The target is a YhcH/YjgK/YiaL family protein from Candidatus Scalindua sp., or possibly one domain of it. The binding site spans strands and neighbouring loops, mixing charged and hydrophobic side chains.

Target sequence: MIIDRVEYCGCYPYGSAWNRAFTFLRTVTPNSEETKYEIQGDDIHAIISSYNTKEPHKFEAHREYVDIQCILEGQELIESTTLNELAVDIPYDSEKDVAFYLKSDSWKTISHLLPGIFIVFFPHDAHMPGVSVGDSPAFVKKVVVKIKAELLRL

Starting minibinder, 85 residues: GDDDLVPFDPDAYLRYVYDLEDLDELLYDQVYVFPYKVGKIIEKYEEEGGKNEEEFIKEIKKEEKKFELFLKFVEELRKKFEEQQ

Co-folded model of the target and the binder:
Amino acid sequence: MIIDRVEYCGCYPYGSAWNRAFTFLRTVTPNSEETKYEIQGDDIHAIISSYNTKEPHKFEAHREYVDIQCILEGQELIESTTLNELAVDIPYDSEKDVAFYLKSDSWKTISHLLPGIFIVFFPHDAHMPGVSVGDSPAFVKKVVVKIKAELLRL
Amino acid sequence: GDDDLVPFDPDAYLRYVYDLEDLDELLYDQVYVFPYKVGKIIEKYEEEGGKNEEEFIKEIKKEEKKFELFLKFVEELRKKFEEQQ
């Protein structure tokens, strides 16, 4: 996984799909509509949504797409670890490009996602987004750019 | 029409819903969003001295319509899952 400031996206040599994703992200504001956006058909698309944060729940991972996640308003914690540390809970769904995993006692990273920060989850990164920073649920507006993993090969 | 101006996209609300428990999680994740957004619109209107009432009403109606469509989507899914049991 990668976590960095959006202004440093140019330090990553992932090619045109990466550059298109960050060109889109620079146009997004807290007032942007909550819907799906096609950047390059389905190969590169984004979803803007809002939700309440909650307590730790399930890990998820994707096989076909890489996630780039940015907060537009609010904040959240995201827990992550490598996929090989976890047992499958719900098998891979190819229509939604997702599988779910049971928590384990293995190591994890806890990331604090704020406006101006991006986080990248590759297919081997299991992640648990939307975890509350404080003791109570809080509003979050988030953009997730999905890039076909094959487009990020160097 | 006005309905054409209010986007509703299940992908913006979907959290991989497979059963009634997942549907309850979706509702829980969304229950605070609508009142939060309405609250922000009201704060903006008051901070601007209550001017431009037309824009204020338009923003409120937009949020009401989005929430209405979300609730209809949830109710349709609930009926489907209950029929499967």
């Amino acid at each position: 996984m990668i976590i960095d400031r959006v202004e440093y996206c140019g330090c990553y040599p992932y090619g045109s799909a990466w550059n298109r994703a960050f060109t889109f992200l620079r146009t997004v504001t807290p007032n942007s509509e909550e819907t799906k956006y096609e950047i390059q058909g389905d190969d590169i698309h984004a979803i803007i949504s809002s939700y309440n944060t909650k307590e730790p729940h399930k890990f998820e991972a994707h096989r076909e797409y890489v996630d780039i996640q940015c907060i537009l308003e609010g904040q959240e914690l995201i827990e992550s670890t490598t996929l090989n540390e976890l047992a499958v809970d719900i098998p891979y769904d190819s229509e939604k490009d997702v599988a779910f995993y049971l928590k384990s006692d293995s190591w994890k990273t806890i990331s604090h996602l704020l406006p101006g920060i991006f986080i990248v989850f590759f297919p081997h990164d299991a992640h648990m987004p939307g975890v509350s920073v404080g003791d109570s649920p809080a509003f979050v507006k988030k953009v997730v750019v999905k890039i076909k993993a094959e487009l990020l090969r160097l | 029409g006005d309905d054409d101006l209010v986007p509703f996209d299940p992908d913006a609300y979907l959290r991989y819903v497979y059963d009634l428990e997942d549907l309850d999680e979706l509702l829980y994740d969304q229950v605070y969003v609508f009142p939060y957004k309405v609250g922000k619109i009201i704060e903006k209107y008051e901070e601007e001295g209550g001017k431009n009432e037309e824009e204020f009403i338009k923003e409120i109606k937009k949020e009401e319509k989005k929430f209405e469509l979300f609730l209809k989507f949830v109710e349709e899914l609930r009926k489907k899952f209950e029929e499967q049991q």

Every structure and binding verdict here comes from computation rather than experiment. Each step mutates the incumbent, the best binder so far, and is judged against it.

## Step 1

With lysine in place of Pro7, threonine in place of Tyr16 and serine in place of Asp29, is the complex more or less stable?

Far less stable, by prediction, with no reliable binding mode. In the incumbent, Pro7 rests on target Glu33, Tyr16 covers target Lys96, Val98 and Phe100, and Asp29 engages target Asn52 and Lys54. Three contact points change together, so blame cannot be assigned.

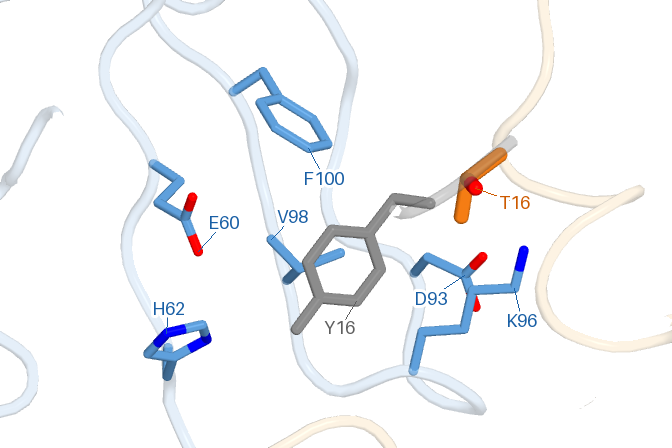
Threonine in place of Tyr16, overlaid on the earlier pose near target Lys96, Val98 and Phe100, with the old side chain gray, the new orange and target residues blue. Only one of the repeated predictions is pictured each time, with dashes for its possible hydrogen bonds; some don't hold up in repeat predictions, and the text doesn't count them.

## Step 2

True or false: valine in place of Asp11, asparagine in place of Asp29 and arginine in place of Lys37 boost affinity?

False; predicted affinity plunges, and the binder finds no dependable position. Asp11 only grazes the target, but Asp29 and Lys37, both in helix 2, form salt bridges with target Lys54 and Glu34 respectively. Which mutation matters is unresolved.

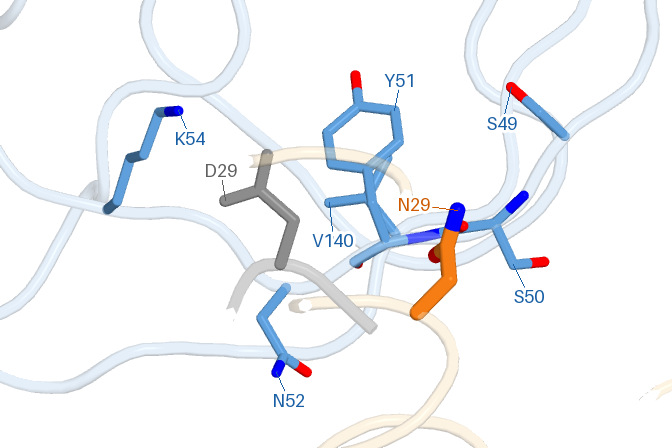
Asparagine in place of Asp29, overlaid on the earlier pose near target Asn52 and Lys54.

## Step 3

Are isoleucine in place of Tyr16, tryptophan in place of Tyr18 and glutamate in place of Asp29 worth keeping?

No, modelled binding declines sharply and the placement is uncertain. Isoleucine lacks the flat ring Tyr16 lays against target Phe100, while tryptophan lacks the hydroxyl Tyr18 can offer target Asp93. Either difference could contribute, as could glutamate's extra length.

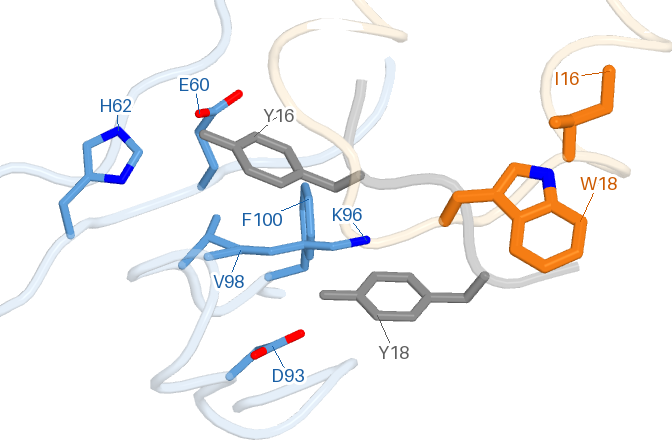
Isoleucine in place of Tyr16 and tryptophan in place of Tyr18, overlaid on the earlier pose near target Asp93, Lys96 and Phe100.

## Step 4

Is it harmful or helpful to put asparagine in place of Asp9, glutamate in place of Asp11 and glycine in place of Tyr32?

Harmful, the prediction suggests. Loop position 9 still touches target Thr35 but loses its hydrogen bonds to Thr35 and the Lys36 backbone. Glu11 makes no lasting contact, Gly32 only brushes target Asn52, and binder Asp29 loses a backbone hydrogen bond to that residue.

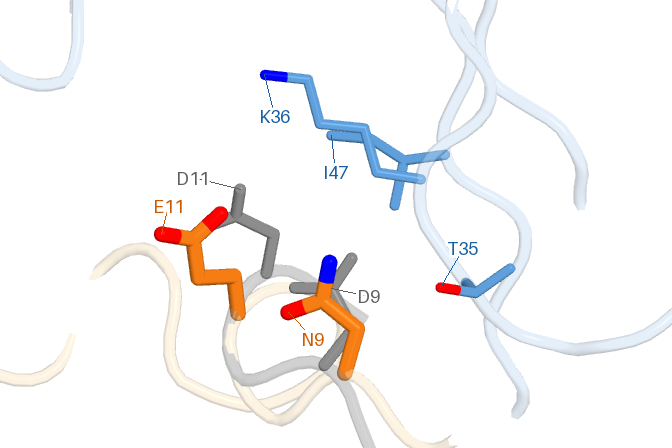
Asparagine in place of Asp9 and glutamate in place of Asp11, with target Thr35, Lys36 and Ile47.

## Step 5

Better, worse or tie: glutamine in place of Leu5 and asparagine in place of Asp9?

Better, as computed, and this becomes the incumbent. Position 5 has no stable contact either way. Asn9 keeps the packing and hydrogen bond with target Thr35 but drops the bond to the Lys36 backbone, and binder Tyr16 leaves target Lys96. These contacts do not explain the gain.

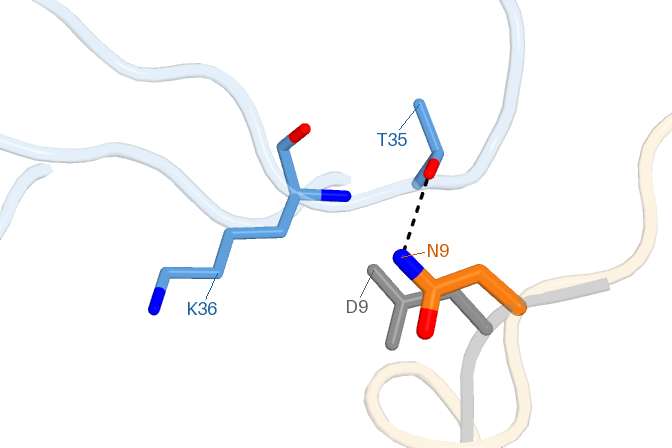
Asparagine in place of Asp9, with target Thr35 and Lys36.

## Step 6

With asparagine in place of Asp11, phenylalanine in place of Tyr16 and leucine in place of Tyr32, is the complex more or less stable?

Much less stable in the model, with no trustworthy pose. Asp11 makes no regular contact, Tyr16 lies on target Val98 and Phe100, and Tyr32 on target Asn52 and Pro137. Phenylalanine keeps the ring, so the Tyr16 hydroxyl may matter, though this is not tested alone.

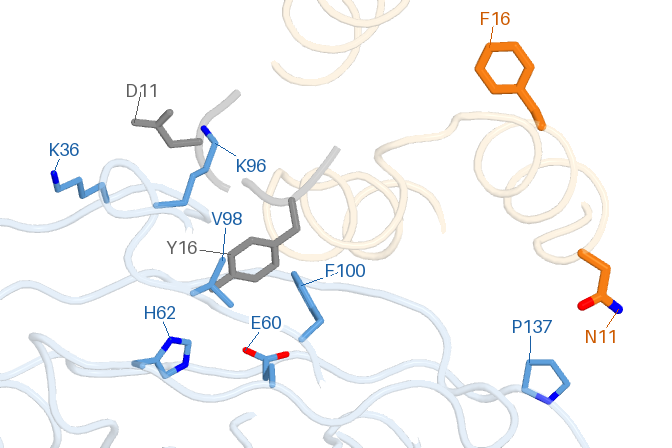
Phenylalanine in place of Tyr16 and asparagine in place of Asp11, overlaid on the earlier pose near target Lys36, Glu60 and Phe100.

## Step 7

True or false: phenylalanine in place of Asn9, asparagine in place of Asp29 and alanine in place of Glu83 boost affinity?

True, predicted affinity rises, and all three carry forward. Phe9 trades a hydrogen bond for broader packing across target Thr35, Lys36 and Ile47, whose nonpolar parts plausibly suit a ring. Asn29 gives up the salt bridge to target Lys54 but nestles against Asn52 and bonds to its backbone, so this mutation alone is unlikely to explain step 2. Position 83 stays out of contact.

Elsewhere, binder Tyr18 reaches target Ile90 and binder Lys37 bonds to target Ser50, while Tyr28 and Tyr32 loosen from target Asn52.

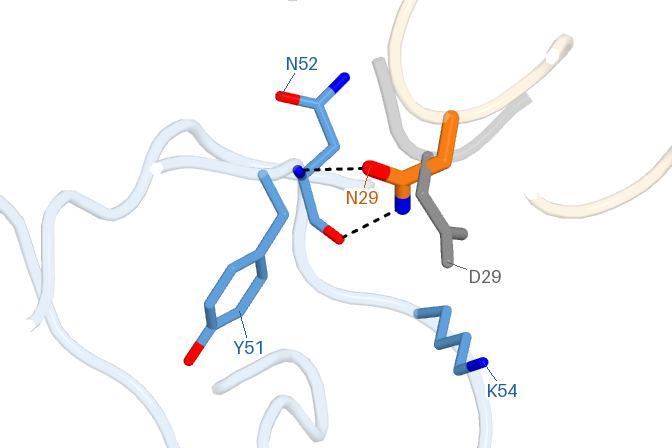
Asparagine in place of Asp29, with target Tyr51, Asn52 and Lys54.

## Step 8

Are alanine in place of Tyr16, valine in place of Asn29 and arginine in place of Lys66 worth keeping?

No, computed binding falls steeply, leaving no credible arrangement. Tyr16 now hydrogen bonds to target Glu60 and leans on Phe100, both beyond alanine's reach. Valine's side chain cannot reproduce Asn29's bond to target Asn52. Arginine at least retains the charge Lys66 pairs with target Glu33.

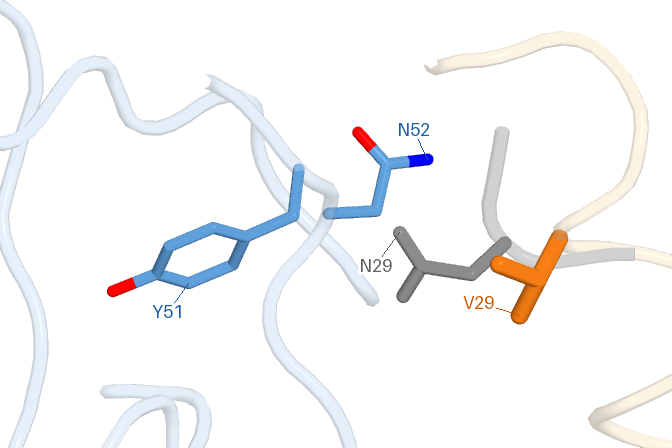
Valine in place of Asn29, overlaid on the earlier pose near target Tyr51 and Asn52.

## Step 9

Is it harmful or helpful to put tyrosine in place of Ala12, aspartate in place of Glu25 and tyrosine in place of Lys40?

Harmful, according to the model. Tyr12 packs against target Ile47 and Ser49, which alanine only skims, and bonds to Ser49. However, Asp25 loses a faint touch on target Lys54, Tyr40 stays marginal, and hydrogen bonds vanish from binder Val17 to target Lys96 and binder Lys37 to target Ser50. The added bulk may disturb the fit elsewhere.

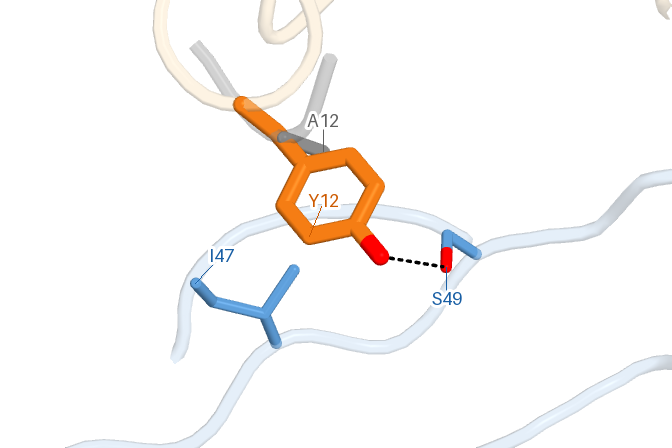
Tyrosine in place of Ala12, with target Ile47 and Ser49.

## Step 10

Better, worse or tie: serine in place of Pro7, aspartate in place of Phe9 and lysine in place of Gln30?

Far worse, by prediction, with no settled pose. The binder gives up proline's rigidity beside target Glu33, the ring on target Ile47, and the glutamine that bonds to the backbone of target Ser50. The starting design accommodates Asp9, so that residue need not prevent docking by itself.

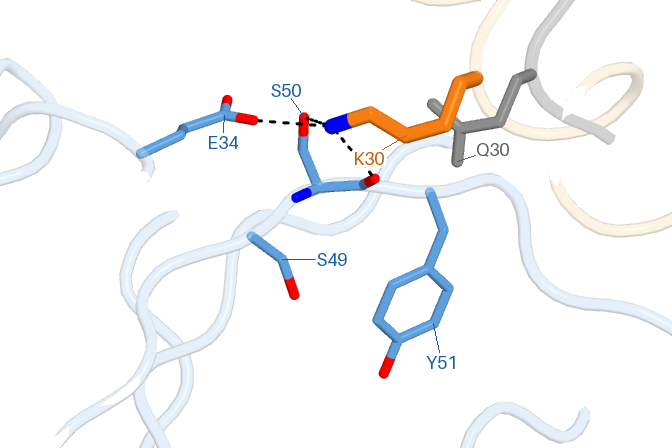
Lysine in place of Gln30, with target Glu34, Ser49, Ser50 and Tyr51.

## Step 11

With tyrosine in place of Leu14, phenylalanine in place of Tyr36 and glutamate in place of Lys66, is the complex more or less stable?

Much less stable, as modelled. Tyr14 keeps the backbone bond to target Lys96 and adds packing. Phe36 still meets target Phe139 but has no hydroxyl for Glu73, and Glu66 replaces a salt bridge to target Glu33 with likely repulsion. Binder Lys37 also releases target Ser50. These polar losses probably outweigh the packing.

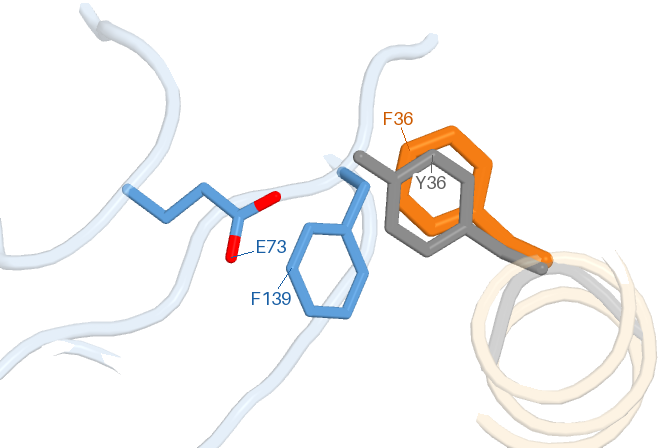
Phenylalanine in place of Tyr36, with target Glu73 and Phe139.

## Step 12

True or false: tyrosine in place of Phe9, arginine in place of Tyr13 and alanine in place of Tyr18 boost affinity?

False; expected affinity drops heavily, and docking becomes unreliable. Tyr13 hardly meets the target, whereas Phe9 packs there and Tyr18 spans target Ile90, Lys96 and Phe100 while bonding to Asp93. Alanine offers little to that patch, but the cause is not isolated.

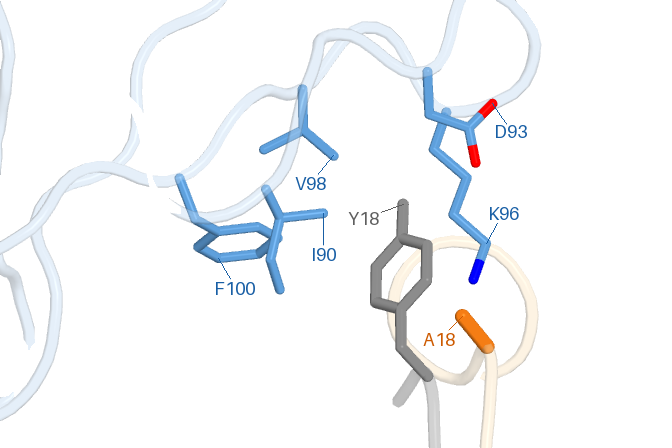
Alanine in place of Tyr18, with target Ile90, Asp93, Lys96, Val98 and Phe100.

## Step 13

Are lysine in place of Arg15, phenylalanine in place of Tyr36 and tyrosine in place of Lys62 worth keeping?

No, predicted binding weakens greatly and the binder shifts. Lys15 loses arginine's bond to the backbone of target Lys96, Phe36 again lacks the bond to target Glu73, and Tyr62 forfeits a salt bridge with target Glu33. The link from binder Lys37 to target Ser50 goes too. The pattern closely echoes step 11.

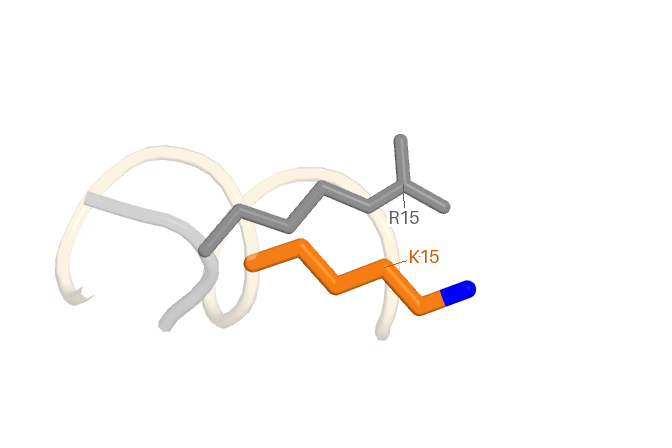
Lysine in place of Arg15, with the old binder overlaid on the new pose and no target residue close enough to draw.

## Step 14

Is it harmful or helpful to put methionine in place of Phe9, glycine in place of Val17 and phenylalanine in place of Tyr36?

Very harmful, the computation indicates, with no convincing pose. Methionine replaces the ring on target Ile47 with a flexible chain, and glycine may loosen the loop backbone that bonds to target Lys96. Phe36 once more removes the hydroxyl serving target Glu73, making it a recurring suspect.

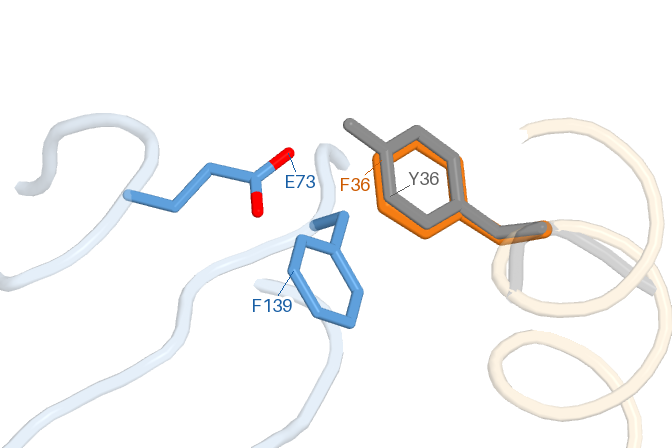
Phenylalanine in place of Tyr36, overlaid on the earlier pose near target Glu73 and Phe139.

## Step 15

Better, worse or tie: asparagine in place of Pro7, tyrosine in place of Arg15 and aspartate in place of Tyr36?

Far worse in the prediction, which cannot place the binder firmly. Pro7's fit on target Glu33 and Arg15's bond to target Lys96 are both at stake. Aspartate also removes the ring against target Phe139 and would bring negative charge toward Glu73, a plausible double penalty.

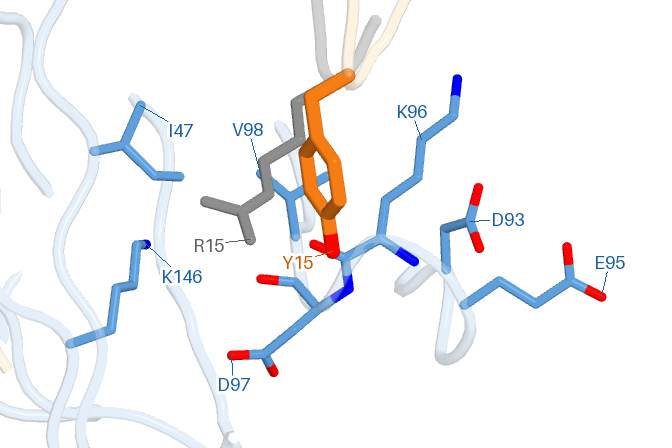
Tyrosine in place of Arg15, overlaid on the earlier pose near target Lys96, Val98 and Lys146.

## Step 16

With asparagine in place of Gln5, aspartate in place of Phe9 and glutamine in place of Arg15, is the complex more or less stable?

Far less stable, as computed, with no clear binding mode. Gln5 lies outside the interface. Glutamine removes Arg15's positive charge near target Lys146, but perhaps also its bond to Lys96. As in step 10, losing Phe9's packing may be costly.

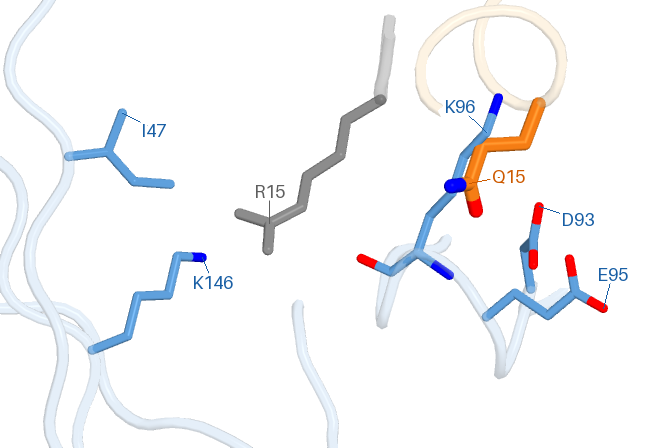
Glutamine in place of Arg15, overlaid on the earlier pose near target Lys96 and Lys146.

## Step 17

True or false: leucine in place of Arg15, asparagine in place of Tyr18 and glycine in place of Tyr32 boost affinity?

True, modelled affinity goes up, giving a new incumbent. Leu15, in helix 1, swaps a hydrogen bond for packing on target Lys96 and Val98, and removes the like charge near Lys146. Since tyrosine and glutamine also remove that charge, leucine's shape may matter, though the three mutations share the credit. Asn18 retains only target Ile90, and position 32 just brushes target Asn52 either way, so neither tyrosine is indispensable.

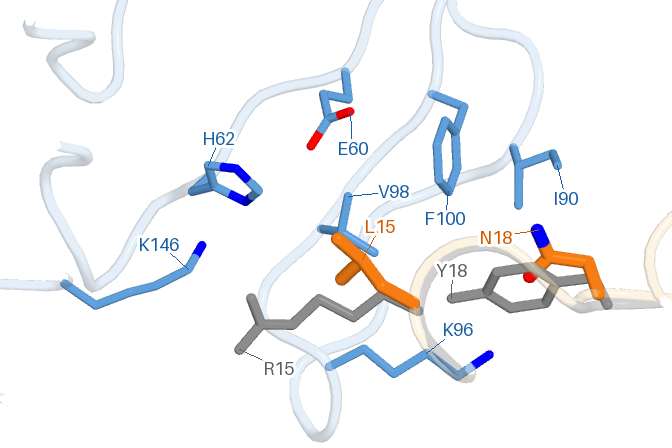
Leucine in place of Arg15 and asparagine in place of Tyr18, with target Ile90, Lys96, Val98 and Lys146.

## Step 18

Are lysine in place of Pro7, isoleucine in place of Ala12 and glutamate in place of Leu77 worth keeping?

No, predicted binding declines. Lys7 exchanges packing on target Glu33 and Thr35 for a backbone hydrogen bond to Glu33. Ile12 gains packing on target Ile47, and position 77 remains clear of the target. The binder moves, and its Lys37 and Lys66 lose target Ser50 and Glu33 respectively, which may outweigh the new contacts.

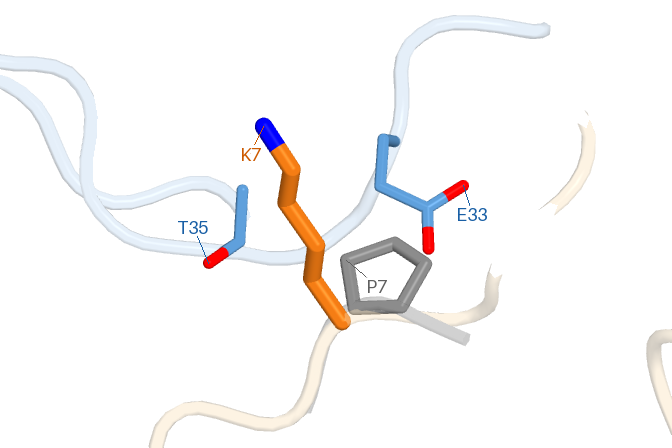
Lysine in place of Pro7, with target Glu33 and Thr35.

## What the target wants

The best design comes from step 17, with a confidently modelled interface and far better predicted binding than the start. It carries Gln5, Phe9, Leu15, Asn18, Asn29, Gly32 and Ala83.

Final sequence: GDDDQVPFFPDAYLLYVNDLEDLDELLYNQVGVFPYKVGKIIEKYEEEGGKNEEEFIKEIKKEEKKFELFLKFVEELRKKFEAQQ

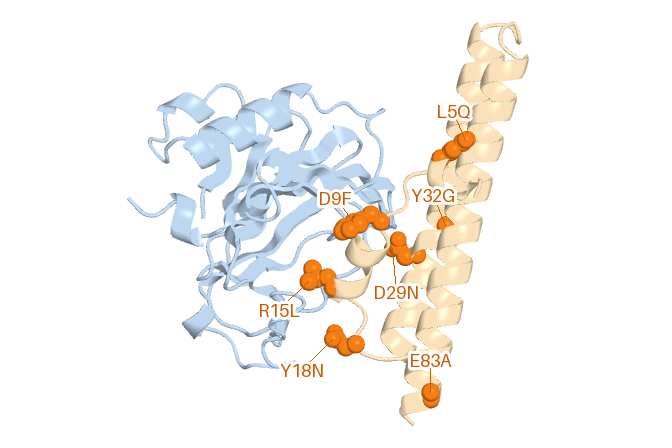
The final complex, target pale blue and binder pale orange, with side chains that differ from the start as orange spheres.

The predictions favor nonpolar packing from binder Pro7 and Phe9 around target Thr35, Leu15 on target Lys96 and Val98, and Val33 on target Tyr51 and Phe139. They favor tyrosines at binder positions 16 and 36, each pairing a ring contact with a hydrogen bond: to target Phe100 and Glu60, and to target Phe139 and Glu73, respectively.

Amides suit binder positions 29 and 30, bonding to the backbone of target Asn52 and Ser50, while the backbone of binder residues 14 and 17 holds target Lys96. Binder Lys37, Lys62 and Lys66 complement target Glu34 and Glu33, and binder Glu25 pairs with target Lys54.

The models discourage replacing binder Pro7, Tyr16 or Tyr36, enlarging Ala12, or putting negative charge beside target Glu33. Because every step combines mutations, these preferences remain inferences.